# Substitutions at the interface of a minibinder and a histidine phosphatase

The target was a histidine phosphatase family protein from Bacillaceae.

Target sequence: MEITFIRHGQGEHTLSLPESLQLEDPTLTEAGREQARSLSSVFDVTKDDLVVASPTRRTLQTASLIAGESGCRRVVHPLVSPRMFPQKQGAMTLPCDRMLDQETIGTEFPGFELGSGMDRNMWTSGINVLPHDEFAECADVFLRWTEEQGACHVYVVSHDGTITAYRERLRGETLSRAHFLSDAGWIRERFGQ

Starting minibinder, the initial parent: MTITLAQLRKFADGVGRFDAEDLEKLEELEAQGEPDQATYEVDENTQDITFYVEGEEFIVFYY

The two are predicted to dock like this:
């Protein structure tokens, strides 16, 4: 099984650091939209593929641009939502990392199916501050879920910390913030063989 | 890039990710009255935000 992990394009929350990290629901910048459009030229997404997005505006926007007119399934899944990396005990979810609610997703991104097979509270709290062992269980659920979808290729549009945490799980290695993907960066990982 | 201590305090309070040691350092600096500004840089590789006071590393924040 192969997953292409993709970090969303540049978001508004990075434009006026540090204060912009307090923006709730940041959208892609125009540069971020251009980055995402360029990715559609890199990937040959087909109707037999699956595009999965984190439940944030910036990842849903990036995923929409990547999927384009391919006719592929599009799923929004809370198990690839923003994750603090590394975990800092007692720290809170940043305002920019709060997820959109399901009603907003349904209204503004109607082409996305809601992911299933997890506890409903995942749509509220996500994986941002989960302890390591709880995250590991969630990661295994998500990876198994991708195998069950029967897609030719799986593209996961997520965040730098989340992608790095999944990569640690898949590789059995310790990674660091130096391994973060850049805006619209991507990497392919294999598992289950 | 520059940030006033008032702006830095507002940021620190708003994000809830500064540990007790860093908050104590900020509190001590605020009590001094000078300097009233810090500079900061964003590391393009790690995305850490490093705050400097009078040219010396003061707080490293990561997101």
């Amino acid at each position: 099984m192969e997953i292409t992990f993709i970090r969303h394009g540049q978001g508004e929350h990075t434009l006026s650091l540090p204060e912009s990290l307090q923006l709730e629901d940041p959208t892609l910048t125009e540069a971020g939209r251009e980055q995402a459009r360029s990715l559609s030229s890199v990937f040959d997404v087909t109707k037999d593929d699956l595009v999965v997005a984190s439940p944030t505006r910036r990842t849903l926007q990036t995923a929409s641009l990547i999927a384009g007119e391919s006719g592929c399934r599009r799923v929004v899944h809370p198990l690839v939502s923003p994750r603090m990396f590394p975990q800092k005990q007692g720290a809170m979810t940043l305002p920019c990392d709060r997820m959109l609610d399901q009603e907003t997703i349904g209204t503004e991104f109607p082409g996305f199916e809601l992911g299933s097979g997890m506890d409903r509270n995942m749509w509220t709290s996500g994986i941002n501050v989960l302890p390591h062992d709880e995250f590991a269980e969630c990661a295994d659920v998500f990876l198994r879920w991708t195998e069950e979808q029967g897609a030719c290729h799986v593209y996961v549009v997520s965040h730098d910390g989340t992608i790095t945490a999944y990569r640690e799980r898949l590789r059995g290695e310790t990674l660091s913030r130096a391994h973060f993907l850049s805006d619209a960066g991507w990497i392919r990982e294999r598992f289950g063989q | 890039m520059t940030i006033t201590l008032a702006q830095l305090r507002k940021f620190a309070d708003g994000v809830g990710r500064f540990d007790a040691e860093d908050l104590e350092k900020l509190e001590e600096l605020e009590a001094q009255g000078e300097p009233d500004q810090a500079t900061y840089e964003v590391d393009e590789n790690t995305q850490d935000i490093t705050f400097y006071v009078e040219g010396e590393e003061f707080i490293v924040f990561y997101y």

All structures and binding effects described here were computed, and none was measured in an experiment.

## The binder's loop at positions 17 and 18 and its aromatic contacts

Introduced into the binder, K10Q+F18Y+F61Y compromised the predicted affinity. In the parent, K10 only grazed target Q22, F18 had no lasting contact with the target, and F61 rested against target L21. The mutant could not be placed on the target with confidence, so there were no new contacts to inspect and no way to blame a single substitution.

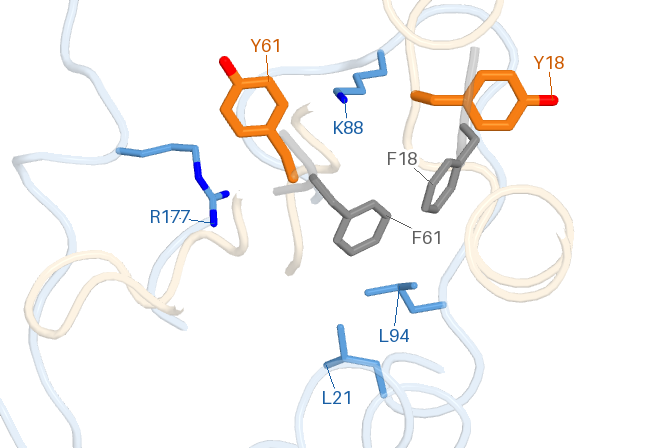
Binder substitutions F61Y and F18Y are shown with target L21, K88, L94 and R177, with old side chains in gray, new ones in orange and target residues in blue. Each close-up shows one of several predicted models, with close polar atoms joined by dashes; the text follows the consensus of the predictions, so the two can differ.

Swapped into the parent, R17Y+F18Y+F51Y impaired predicted binding. Binder R17 had lain against target M84, A91 and L94 and hydrogen-bonded to the backbone of target M92, while binder F51 had covered target P18. No reliable bound arrangement emerged. This mutant shared F18Y with the previous one, which made that substitution a suspect without isolating it.

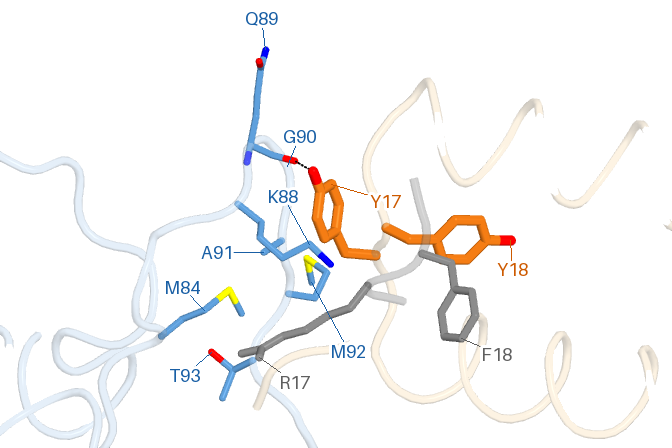
Binder substitutions R17Y and F18Y are shown with target M84 and the stretch from K88 to T93.

When R17N was evaluated, the mutant was predicted to bind about as strongly as the parent, which was retained. Asparagine kept the main-chain hydrogen bond to target K88, the bond to the target's M92 backbone and the contact with A91, but no longer reached M84 or L94. Elsewhere, binder N45 gained a backbone hydrogen bond to target R7, while binder F11 and Y63 each lost some packing. The gains may have offset the losses.

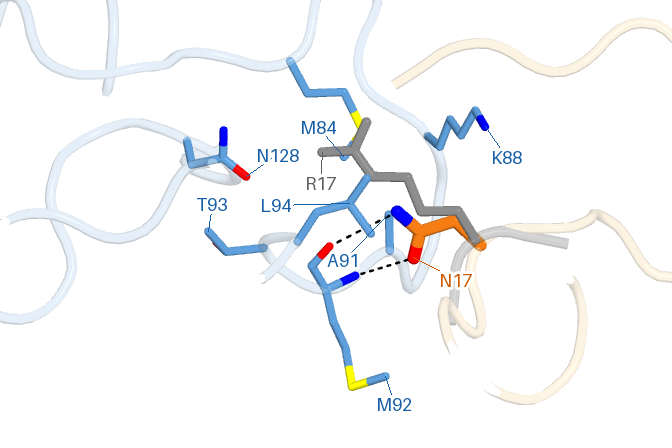
Binder R17N is shown among target M84, K88, A91, M92, L94 and N128.

In comparison to the parent, the binder carrying F11Y showed a loss of predicted affinity. F11, on the binder's first helix, had nestled against target P18, L21 and Q22, whereas the tyrosine mutant gave no dependable complex. Tyrosine adds only a hydroxyl, so this largely nonpolar patch probably lacked either room or a hydrogen-bonding partner for it.

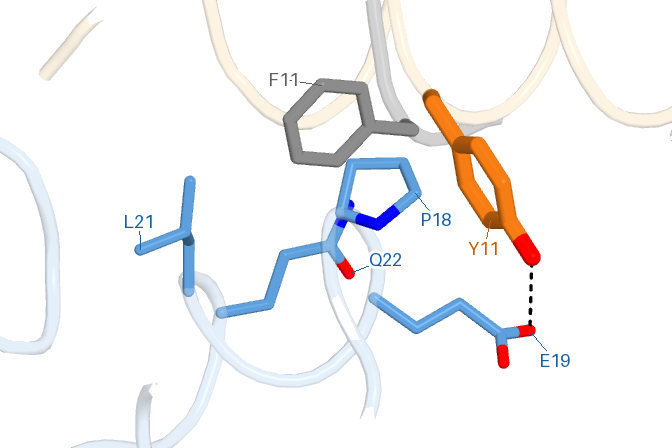
Binder F11Y is shown with target P18, E19, L21 and Q22.

With R17K, predicted binding went down. Lysine preserved the positive charge, yet the model could not settle on a placement, leaving the fate of arginine's contacts with target M84, A91, M92 and L94 unknown. Since the shorter, neutral asparagine had been tolerated, the contacts did not explain this result.

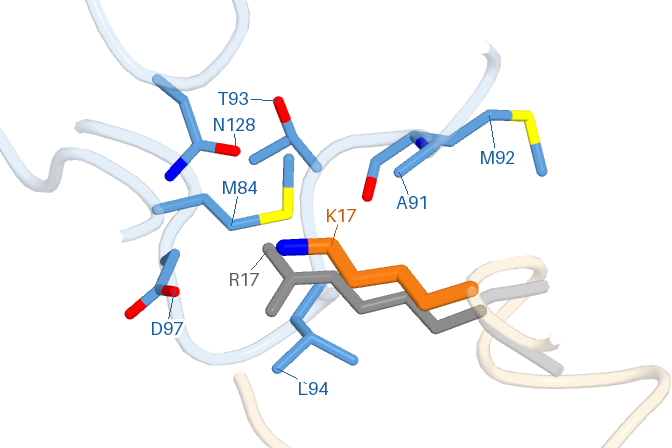
Binder R17K is shown with target M84, A91, M92, L94, D97 and N128.

## In and around the binder's third strand

Introduced into the binder, T46D left the predicted affinity roughly conserved and was not carried forward. This loop position still hydrogen-bonded to target R177 through its backbone, but threonine's packing against that arginine disappeared, as did the salt bridge from binder D48. Binder Q47 picked up a backbone hydrogen bond to the same arginine. The extra negative charge seemed to rearrange the contacts without adding strength.

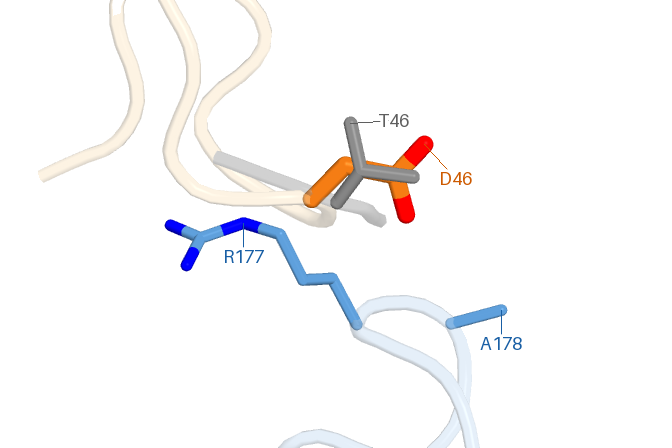
Binder T46D is shown with target R177 and A178.

Swapped into the parent, I49V impaired modelled binding. I49, on the binder's third strand, had touched target L17 and P18, and the mutant had no trustworthy docked structure. Valine is also branched and hydrophobic but is one carbon smaller, which suggested that reach mattered here.

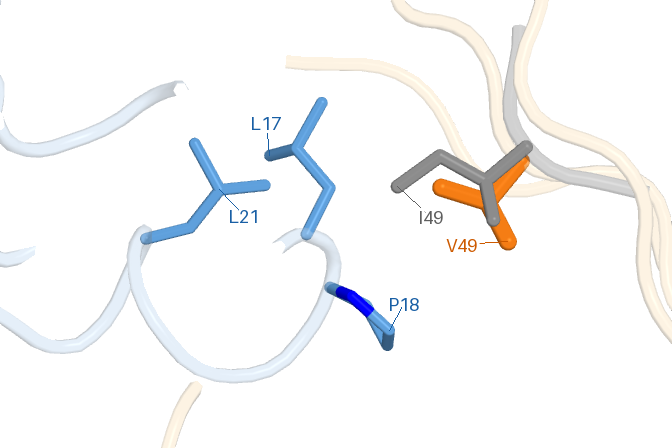
Binder I49V is shown with target L17, P18 and L21.

## Contacts around the target's L21, Q22 and L94

When V15E+R17E+F61S was evaluated, the mutant was predicted to bind about as strongly as the parent, which again stayed in place. On the binder's first helix, E15 traded valine's contacts with target Q22 and L94 for packing against P95 and a salt bridge with R98. Binder E17 still touched target M84 and L94 and kept its backbone bond to K88, but sat near the like charge of target D97. Binder S61 gave up target L21 and merely brushed L94 and R177. The new salt bridge may have paid for these costs, although the individual effects were not separated.

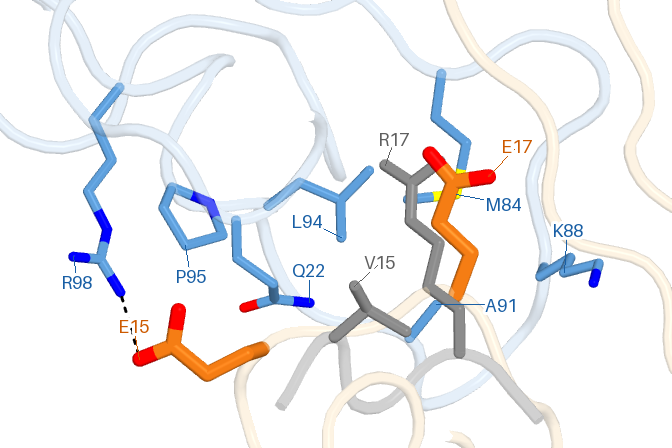
Binder substitutions R17E and V15E are shown with target Q22, M84, K88, L94, P95 and R98.

Compared with the parent, the binder carrying F11Q showed a loss of computed affinity. Glutamine replaced the ring that had met target P18, L21 and Q22 with a flexible polar chain, and no convincing complex resulted. Together with F11Y, this pointed to a preference for a wholly nonpolar side chain at binder position 11.

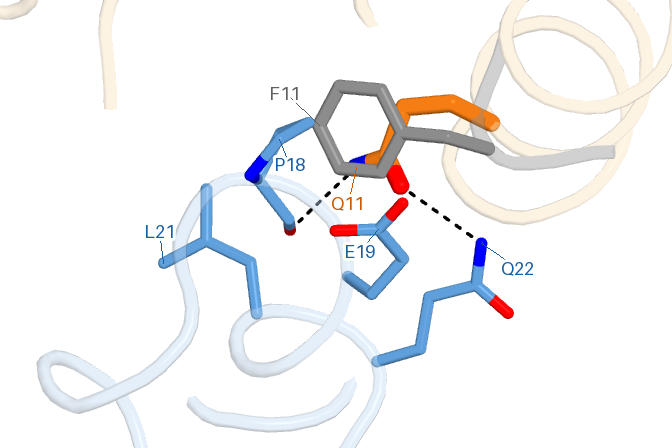
Binder F11Q is shown with target P18, E19, L21 and Q22.

With V15Q, predicted binding went down. Valine had contacted target Q22 and L94, and the mutant's placement was too uncertain to read. Polarity alone was an unlikely cause, because glutamate had been tolerated here alongside other substitutions. Perhaps glutamine disturbed valine's packing while lacking the charge to pair with target R98.

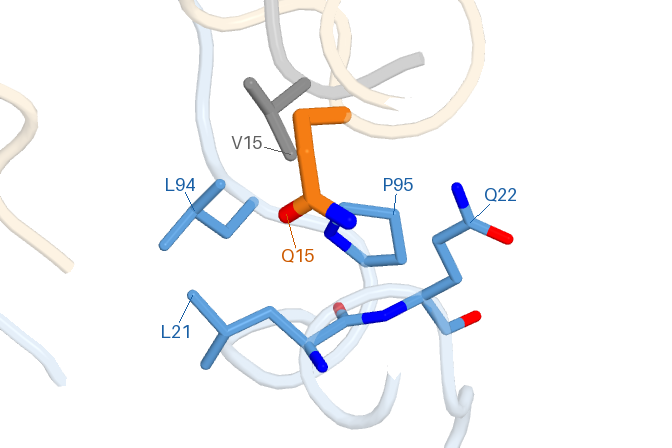
Binder V15Q is shown with target L21, Q22, L94 and P95.

## Around the target's P86 and K88

Introduced into the binder, D19Y compromised the expected affinity. D19, in a binder loop, had lain against target K88, and the tyrosine mutant could not be docked reliably. Replacing a small acid with a bulky neutral ring plausibly removed an attraction to the lysine or crowded the loop.

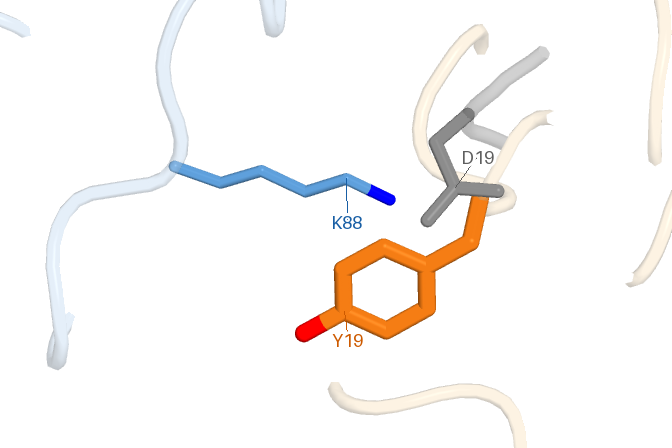
Binder D19Y is shown with target K88.

Swapped into the parent, D22E greatly boosted predicted binding, and this mutant became the new parent. D22, on the binder's second helix, had made no consistent contact with the target, whereas E22 formed a salt bridge with target K88. Binder Y62 also gained packing against target F85. Because the charge was unchanged, the likely explanation was that one extra methylene brought the carboxylate within reach of the lysine.

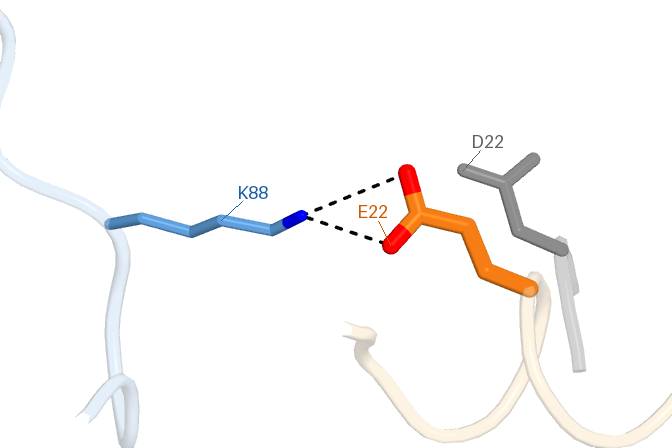
Binder D22E is shown with target K88.

When Q32E+Y40F+Y62E was evaluated, the mutant was predicted to bind far more strongly than the parent and replaced it. Binder position 32, on the second helix, had no stable target contact before or after. On the second strand, F40 lost tyrosine's hydrogen bond to the backbone of target L17 but packed against that leucine as well as P18, a reasonable match of nonpolar surfaces. On the fourth strand, Y62 had contacted target F85, P86, K88 and R177 and hydrogen-bonded to the P86 backbone. E62 touched only target R177, whose charge complemented its own.

Meanwhile, binder Y63 lost its backbone hydrogen bond to target R177. Binder Q47 gained one, along with a hydrogen bond to target D160 and packing against target F180. None of the three substitutions was tested alone, so the credit belonged to the set.

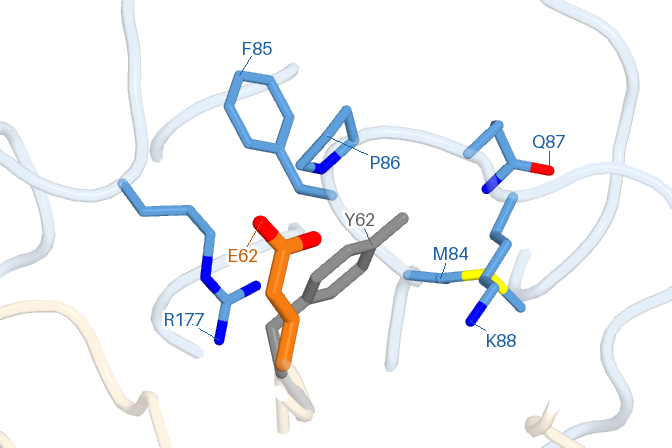
Binder Y62E is shown with target residues M84 through K88 and R177.

## The binder's first helix and the target's E19

In comparison to the parent, the binder carrying Q7R showed a gain in predicted affinity and was carried forward. Binder Q7 had not engaged the target steadily. The longer, positively charged arginine formed a salt bridge with target E19, and binder F11 now packed against that glutamate too. The charge pair probably helped secure the first helix beside its hydrophobic contacts.

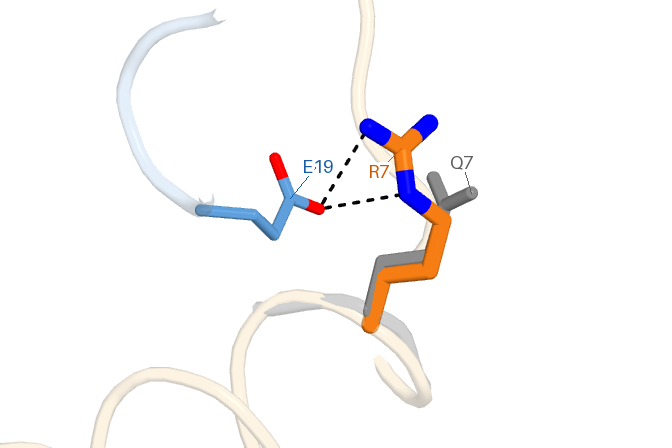
Binder Q7R is shown with target E19.

## Along the target's loop from M84 to L94

With R17Y, predicted binding stayed about level, and the parent kept its arginine. Tyrosine lay against target M84, K88, A91 and L94 but lacked the hydrogen bonds that binder R17 had made to target K88, M92 and N128. Binder V15 and T46 gained contacts with target P95 and A178, respectively, while binder Q47 lost its backbone bond to target R177. Packing apparently made up for the missing bonds. This hinted that R17Y alone had not caused the predicted loss with R17Y+F18Y+F51Y, although the parent had since changed.

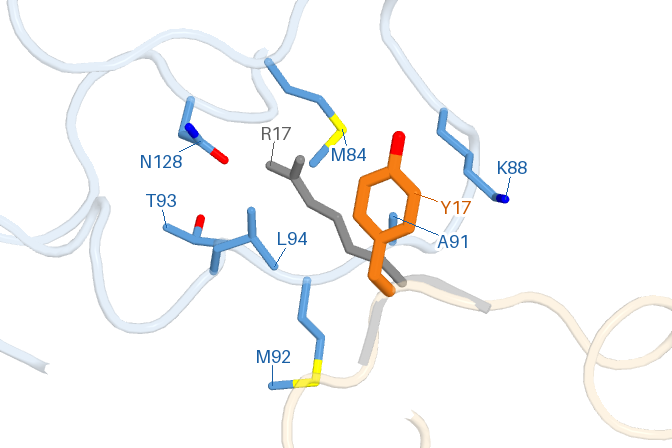
Binder R17Y is shown among target M84, K88, A91, M92, L94 and N128.

Introduced into the binder, E22I compromised the predicted affinity and was set aside. Isoleucine could not form the salt bridge with target K88 and found no other steady partner. Binder D19 also lost contact with that lysine, and binder R17 lost its hydrogen bond to target N128. Aspartate had offered charge with less reach, and isoleucine offered bulk without charge, so this position appeared to need both length and a carboxylate.

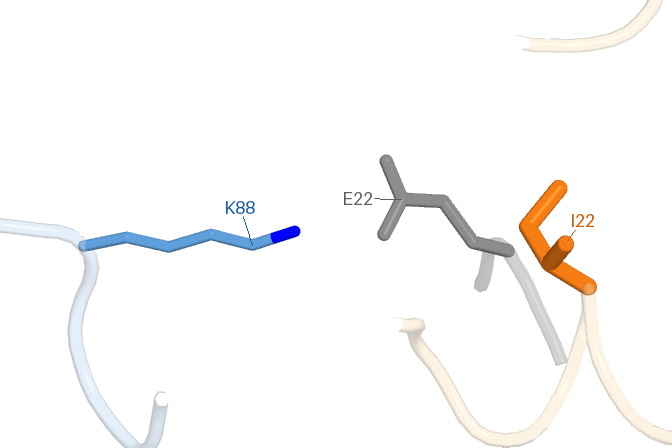
Binder E22I is shown with target K88.

## The whole interface

The best design overall carried Q7R+D22E+Q32E+Y40F+Y62E. It was predicted to bind far better than the starting minibinder, and its interface was modelled with confidence.

Final sequence: MTITLARLRKFADGVGRFDAEELEKLEELEAEGEPDQATFEVDENTQDITFYVEGEEFIVFEY

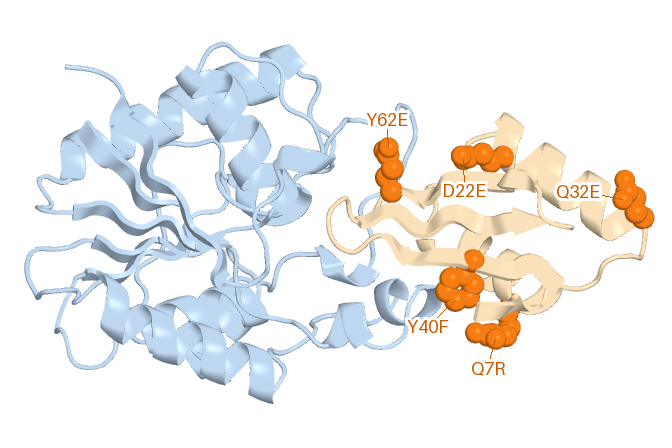
The final complex is shown with the target in pale blue, the binder in pale orange and the side chains that differ from the start as orange spheres.

The predictions favored a hydrophobic surface over target L17, P18 and L21, supplied by binder I3, F11, F40, V42, I49, F51, F61 and Y63. Single substitutions supported keeping phenylalanine at 11, isoleucine at 49 and, nearby, valine at 15. Around this patch, they favored charged side chains long enough to meet their partners: glutamate at binder position 22 for target K88, with binder D19 alongside, and arginine at binder position 7 for target E19. Binder T46, Q47, D48 and E62 gathered around target R177.

Binder position 17 was more permissive, accepting asparagine or tyrosine, though not lysine. The other changes to avoid, by these predictions, were polar groups at binder position 11, glutamine at 15, a shorter side chain at 49, and hydrophobic or aromatic replacements for the acids facing target K88.